# Side-chain swaps in a minibinder against an AIG2-like protein

The starting design is a helical minibinder of 81 residues, modelled with its first two helices lying against the target, a gamma-glutamylcyclotransferase AIG2-like domain-containing protein from Pseudonocardiaceae.

Target sequence: MFVYGTLQPGQSAWGLVEPLTSGSPEPARASGTLHDTGLGYPALRPGGGVANVPGHVLRLTSPEEALPVLDEYEGDEYRRVRVTLPDGRVCWTYLWRGPVDGFAELPEGWV

Starting binder sequence: SSEALVYRIAKRFFLRNAGALRKNADKPDKELAFALRLMSRHPKLYELAKELQRIARESKTDEEAREKFRKAFDEFEKANQ

Modelled complex:
């Protein structure tokens, strides 16, 4: 699972996702554009052609148990998709469904 | 089961975020609203969630909130041995 926002280590929802994971989070980058929704969480859009979105790869201990919980946390504003990271790994991640017009871009990632 | 998973999630979340939870006690963010929603599905965890929210509202410092959260989880574990 590639995470780039509130589910990252040191972020507000890390305590929610850590019990679903094994091992240490691995720093990684994904292709796309990251936006600030202004609601306390970011929006990832596909595209951009450059590995510019910093985040982490998490290993889920039991995807069958974890994915429904994570899907509920993210809600209907996101869709879960498989992406290939620039390093060749295939991961689940959450993409923003809605428009991003009026959101500020986050070229350095979510902090 | 689902209850045991929800308990582990809740315990980790409240203990790691005691300061933020205290500051946002009257205006739940996405993470707190989600944790409370998971807990509300299990009667024992729903009662625990009410206690944890009371602690967040009443604590005067981040350390007081964290200590009282830890005590609440310890008491819950003893009661449900």

On binder helix 1, Leu5, Ile9 and Phe13 cover a nonpolar patch formed by target Leu16, Pro19 and Leu20, while Arg12 and Arg16 form salt bridges with target Glu18. On helix 2, Lys30, Glu31 and Phe34 gather around target Tyr73, and Arg37 and Arg41 pair with target Glu72.

All structures and outcomes here come from computation, and none from experiment. Each mutant is made from, and compared with, the best design so far, called the template.

## E31M

What happens when methionine replaces the binder's Glu31, on helix 2?

Prediction: Predicted affinity falls, so the starting design remains the template. Glu31 hydrogen-bonds to target Ser12 and Tyr73 and also touches Ala13 and Leu16. Methionine cannot keep those bonds, but the mutant has no reliable modelled placement, leaving the cause uncertain.

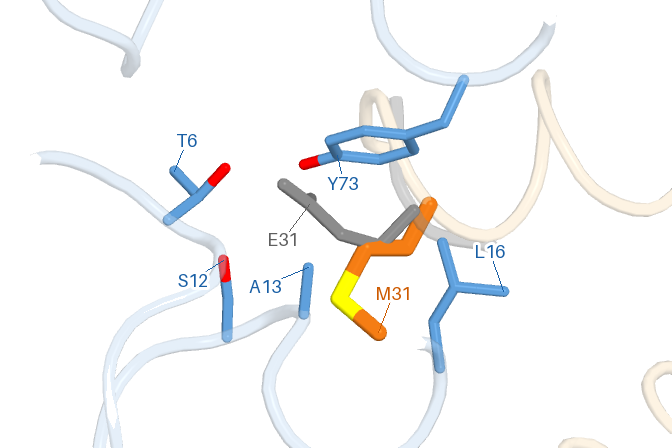
E31M near target Ser12, Ala13, Leu16 and Tyr73, with the old side chain gray, the new one orange and target residues blue. The close-ups each come from a single predicted structure, whose polar contacts are dashed; the text counts only contacts that most of the models share.

## F34L

How does leucine fare in place of Phe34 on binder helix 2?

Prediction: The mutant is predicted to bind far more weakly and is set aside. The phenyl ring lies against target Leu16, Val69, Glu72 and Tyr73. No dependable arrangement emerges with leucine, whose smaller, branched side chain may cover this surface poorly.

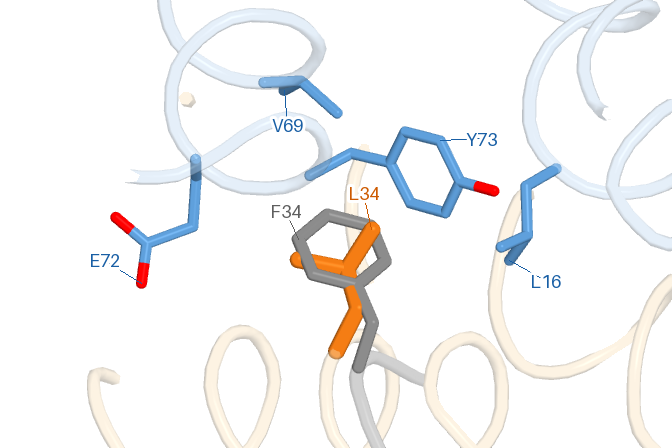
F34L among target Leu16, Val69, Glu72 and Tyr73.

## E31P

What does proline do in place of the binder's Glu31?

Prediction: Predicted affinity rises sharply, and E31P enters the template. Proline gives up the glutamate's hydrogen bonds and its contact with target Leu16, yet still nestles against Ser12, Ala13 and Tyr73. Elsewhere, binder Arg16 loses touch with target Trp14. Proline is often well tolerated near the start of a helix, and its compact, rigid ring may fit here better than a long, flexible glutamate or methionine.

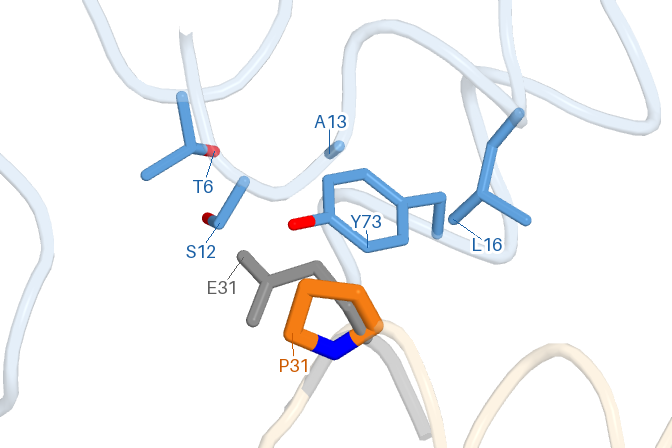
E31P beside target Ser12, Ala13, Leu16 and Tyr73.

## F34M

With Pro31 in place, what follows from swapping binder Phe34 for methionine?

Prediction: The predicted effect is strongly negative, and Phe34 stays. In this template its ring rests on target Val69, Glu72 and Tyr73, whereas the mutant cannot be placed with confidence. Methionine and leucine are both nonpolar, which suggests that the site depends on shape as well as hydrophobicity.

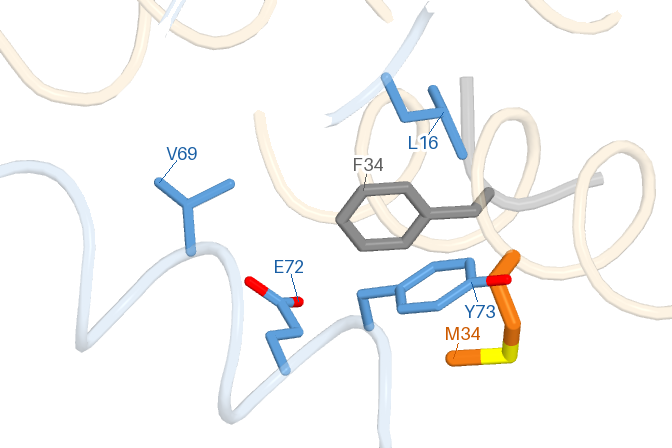
F34M with target Leu16, Val69, Glu72 and Tyr73.

## F34Y

What if the binder's Phe34 becomes tyrosine?

Prediction: Predicted binding is greatly reduced, and the swap is dropped. Tyrosine keeps the ring's contacts and adds hydrogen bonds to target Glu72 and the backbone of Val69, but binder Arg37 loses its salt bridge to Glu72. The new bonds may not repay that loss and the cost of stripping water from the hydroxyl.

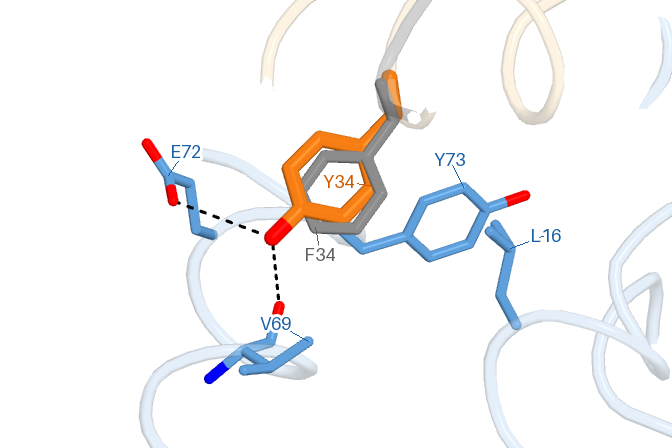
F34Y next to target Leu16, Val69, Glu72 and Tyr73.

## R16T

How does the design respond to threonine in place of Arg16 on binder helix 1?

Prediction: The swap is predicted to boost binding, so R16T joins E31P in the template. Arginine forms a salt bridge with target Glu18, while threonine only grazes Gly15. These contacts do not explain the gain. Possibly a second long, flexible cation is unnecessary when binder Arg12 already pairs with Glu18.

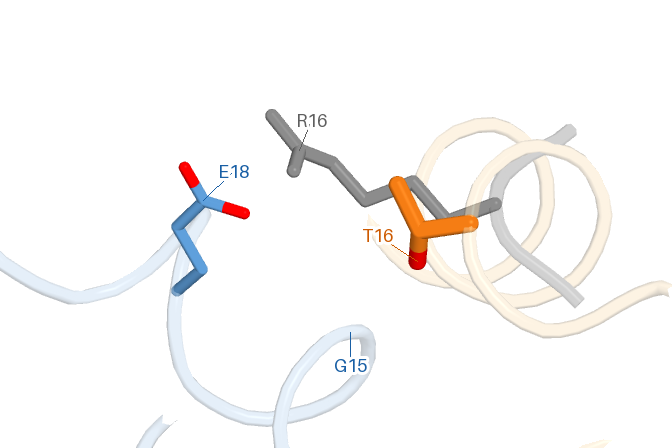
R16T near target Gly15 and Glu18.

## F13Y

What comes of turning Phe13, on binder helix 1, into tyrosine?

Prediction: Predicted binding is essentially unchanged, and the template keeps Phe13. Either ring lies against target Gly15 and Leu16. Glycine's lack of a side chain leaves room for a flat ring, and the added hydroxyl appears to matter little here.

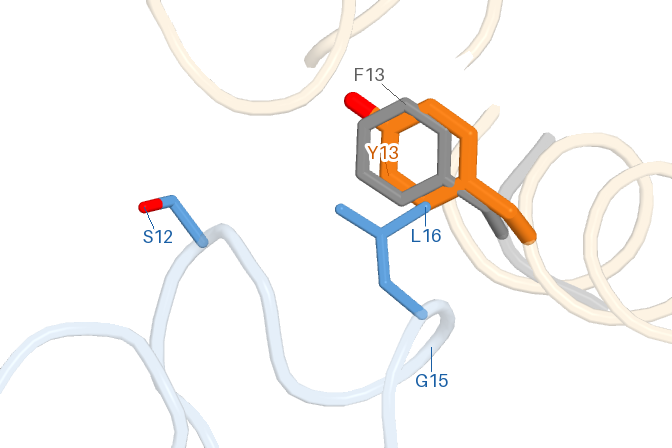
F13Y beside target Ser12, Gly15 and Leu16.

## K30L

What is the effect of leucine in place of Lys30 on binder helix 2?

Prediction: Predicted affinity falls steeply, so Lys30 is retained. Lysine runs along target Tyr41, Tyr73 and Glu74, hydrogen-bonds to the backbone of the latter two and forms a salt bridge with Glu74. Leucine preserves only the packing against the tyrosines, implying that the charged tip supplies much of this position's value.

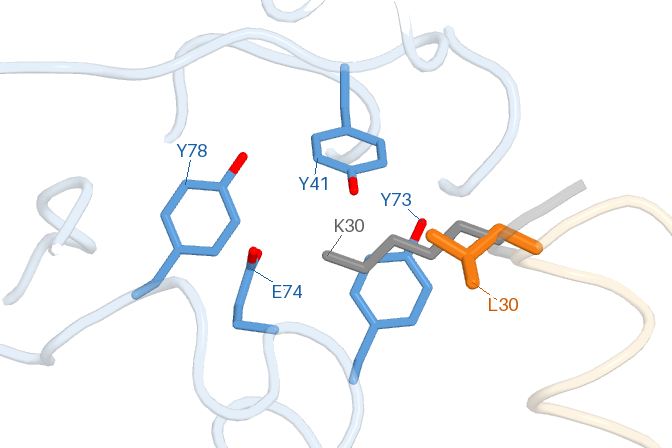
K30L among target Tyr41, Tyr73, Glu74 and Tyr78.

## R37K

How does lysine compare with Arg37 on binder helix 2?

Prediction: The predicted effect is about neutral, and the template is left as it is. Both side chains form a salt bridge with target Glu72, so a positive charge with enough reach seems sufficient.

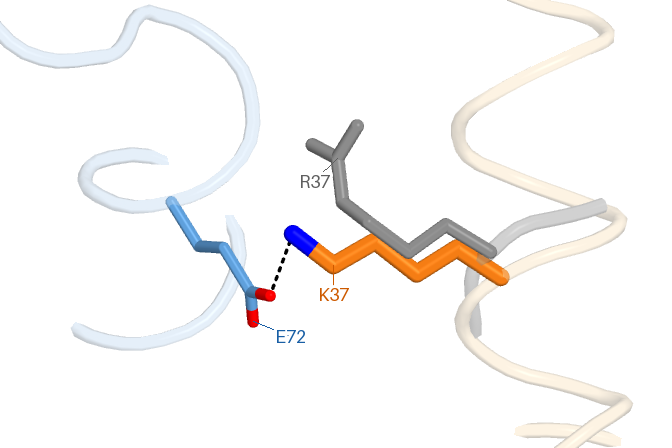
R37K facing target Glu72.

## R41H

A turn further along the helix, what happens when binder Arg41 becomes histidine?

Prediction: This swap is predicted to diminish binding and is not carried forward. The salt bridge to target Glu72 gives way to a glancing contact. Histidine is shorter and mostly uncharged at neutral pH, which probably makes it a poorer partner for the carboxylate.

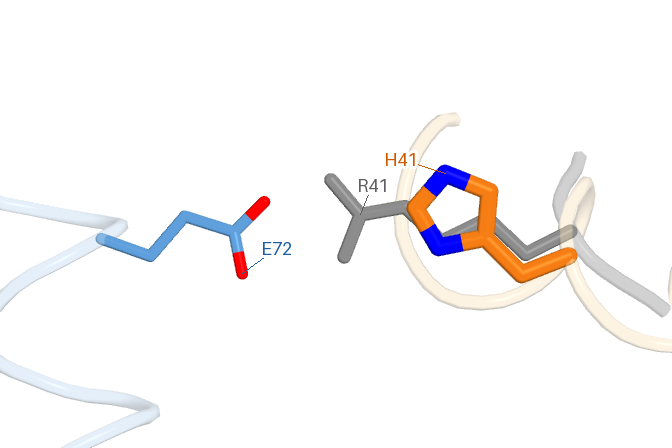
R41H with target Glu72.

## R12W and F34Y

What results from combining tryptophan at binder position 12 with tyrosine at position 34?

Prediction: The pair is predicted to bind much more weakly, and neither swap is kept. In the template, Arg12 touches target Gly15 and Pro19 and pairs with Glu18, while Phe34 meets target Val69, Glu72 and Tyr73. The mutant yields no trustworthy bound structure. F34Y is unfavorable alone in an earlier template, so the tryptophan's share is unknown.

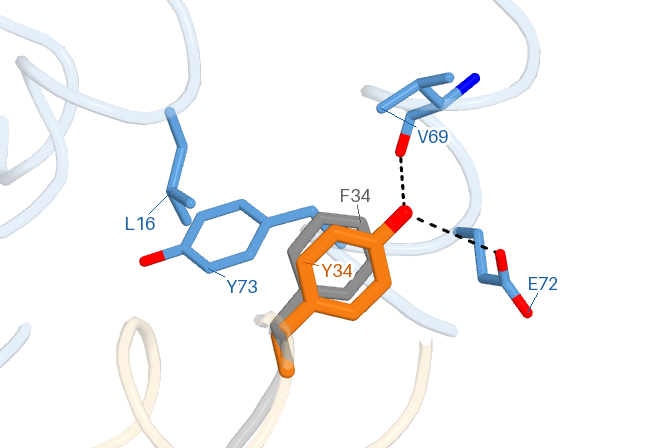
The F34Y swap of this pair, with target Leu16, Val69, Glu72 and Tyr73.

## P31M

How does methionine fare at binder position 31 when it replaces proline?

Prediction: Predicted affinity falls a long way, and Pro31 remains. Proline sits against target Ser12, Ala13 and Tyr73, but the methionine mutant's position on the target is unresolved. This agrees with E31M and supports a preference for a compact, rigid residue.

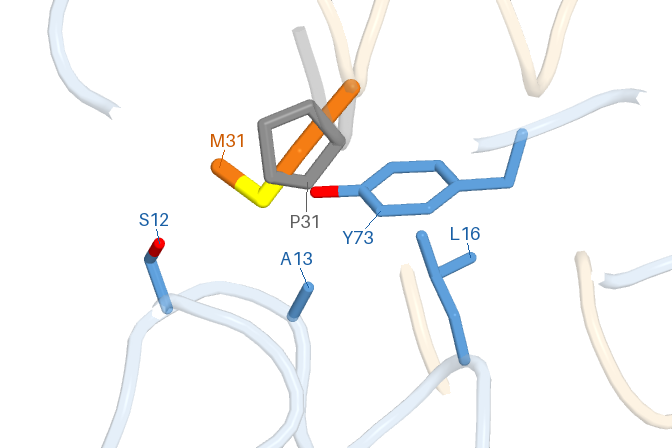
P31M near target Ser12, Ala13, Leu16 and Tyr73.

## A35R

What does arginine do in place of Ala35 on binder helix 2?

Prediction: The predicted effect is large and negative, so alanine stays. Ala35 only brushes target Leu16, and the mutant settles into no convincing arrangement. There may be too little room for a long, charged side chain beside that nonpolar residue, even though alanine's own contact is slight.

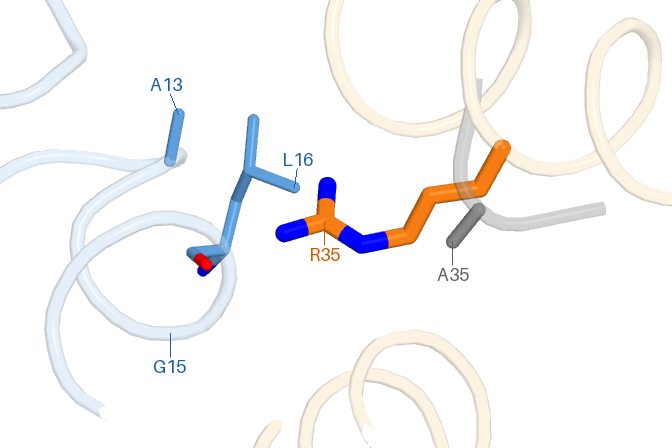
A35R alongside target Ala13, Gly15 and Leu16.

## R12D and F13S

What if binder Arg12 becomes aspartate and its neighbor Phe13 becomes serine?

Prediction: Predicted binding is sharply reduced, and both swaps are discarded. Asp12 still touches target Gly15 and Pro19, but it puts a negative charge near Glu18 in place of a salt bridge. Ser13 scarcely reaches target Gly15 and Leu16. Elsewhere, binder Asn17 gains a hydrogen bond to the backbone of target Ser12, and binder Phe34 picks up target Leu16. Charge repulsion and lost ring packing are both plausible causes, and this mutant cannot separate them.

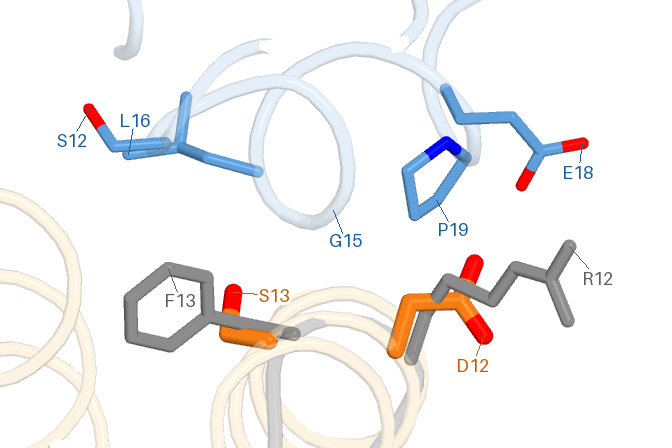
R12D and F13S with target Ser12, Gly15, Leu16, Glu18 and Pro19.

## R8I

How does isoleucine compare with Arg8 on binder helix 1?

Prediction: Predicted affinity holds roughly level, and Arg8 is kept. Isoleucine rests against target Pro19, which arginine only skims. The added nonpolar contact apparently brings little net benefit.

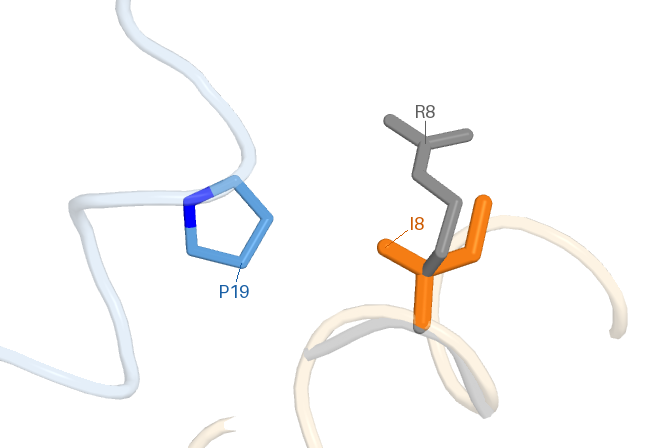
R8I next to target Pro19.

## R12N and Q53M

What follows when binder Arg12 becomes asparagine and Gln53, on helix 3, becomes methionine?

Prediction: The mutant is predicted to bind more tightly, and both swaps enter the template. Asn12 trades the salt bridge for hydrogen bonds to target Glu18 and the backbone of Gly15, while staying against Pro19. Neither residue at binder position 53 makes lasting contact with the target. The short amide's hydrogen bonds offer one explanation, but methionine could influence the binder's own fold, and neither swap is tested alone.

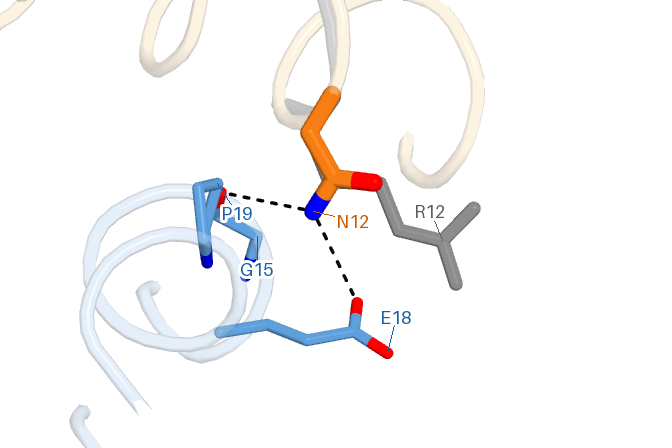
R12N beside target Gly15, Glu18 and Pro19.

## The resulting design

The best design overall carries R12N, R16T, E31P and Q53M, and it is predicted to bind far more tightly than the start.

Final binder sequence: SSEALVYRIAKNFFLTNAGALRKNADKPDKPLAFALRLMSRHPKLYELAKELMRIARESKTDEEAREKFRKAFDEFEKANQ

Its interface is modelled with confidence. On helix 1, Leu5 now meets target Glu65, Arg8 pairs with that glutamate and hydrogen-bonds to the backbone of target Pro19, and Ile9 covers target Leu16, Leu20 and Val69. On helix 2, Lys30 retains its hydrogen bonds to the target backbone, though without the salt bridge.

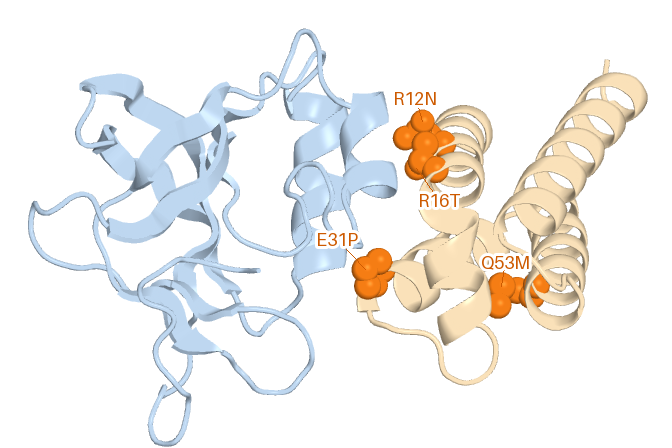
The whole final complex, with the target pale blue, the binder pale orange and side chains that differ from the start as orange spheres.

## What this target wants from a binder

The predictions favor a helix 2 built around target Tyr73: lysine at binder position 30 to reach the target backbone, compact proline at 31, phenylalanine at 34 and small alanine at 35. Long, positive side chains at 37 and 41 suit target Glu72, with lysine or arginine serving at 37.

On helix 1, they favor an aromatic ring at 13 over target Gly15 and Leu16, threonine over arginine at 16, and hydrogen-bonding asparagine at 12, at least alongside Met53. Position 8 accepts arginine or isoleucine, while Ile9 supplies nonpolar contact but is untested.

The predictions argue against leucine at binder position 30, methionine at 31, arginine at 35, histidine at 41, and aspartate at 12 combined with serine at 13. At 34, even the seemingly mild swaps to leucine, methionine or tyrosine are predicted to diminish binding greatly.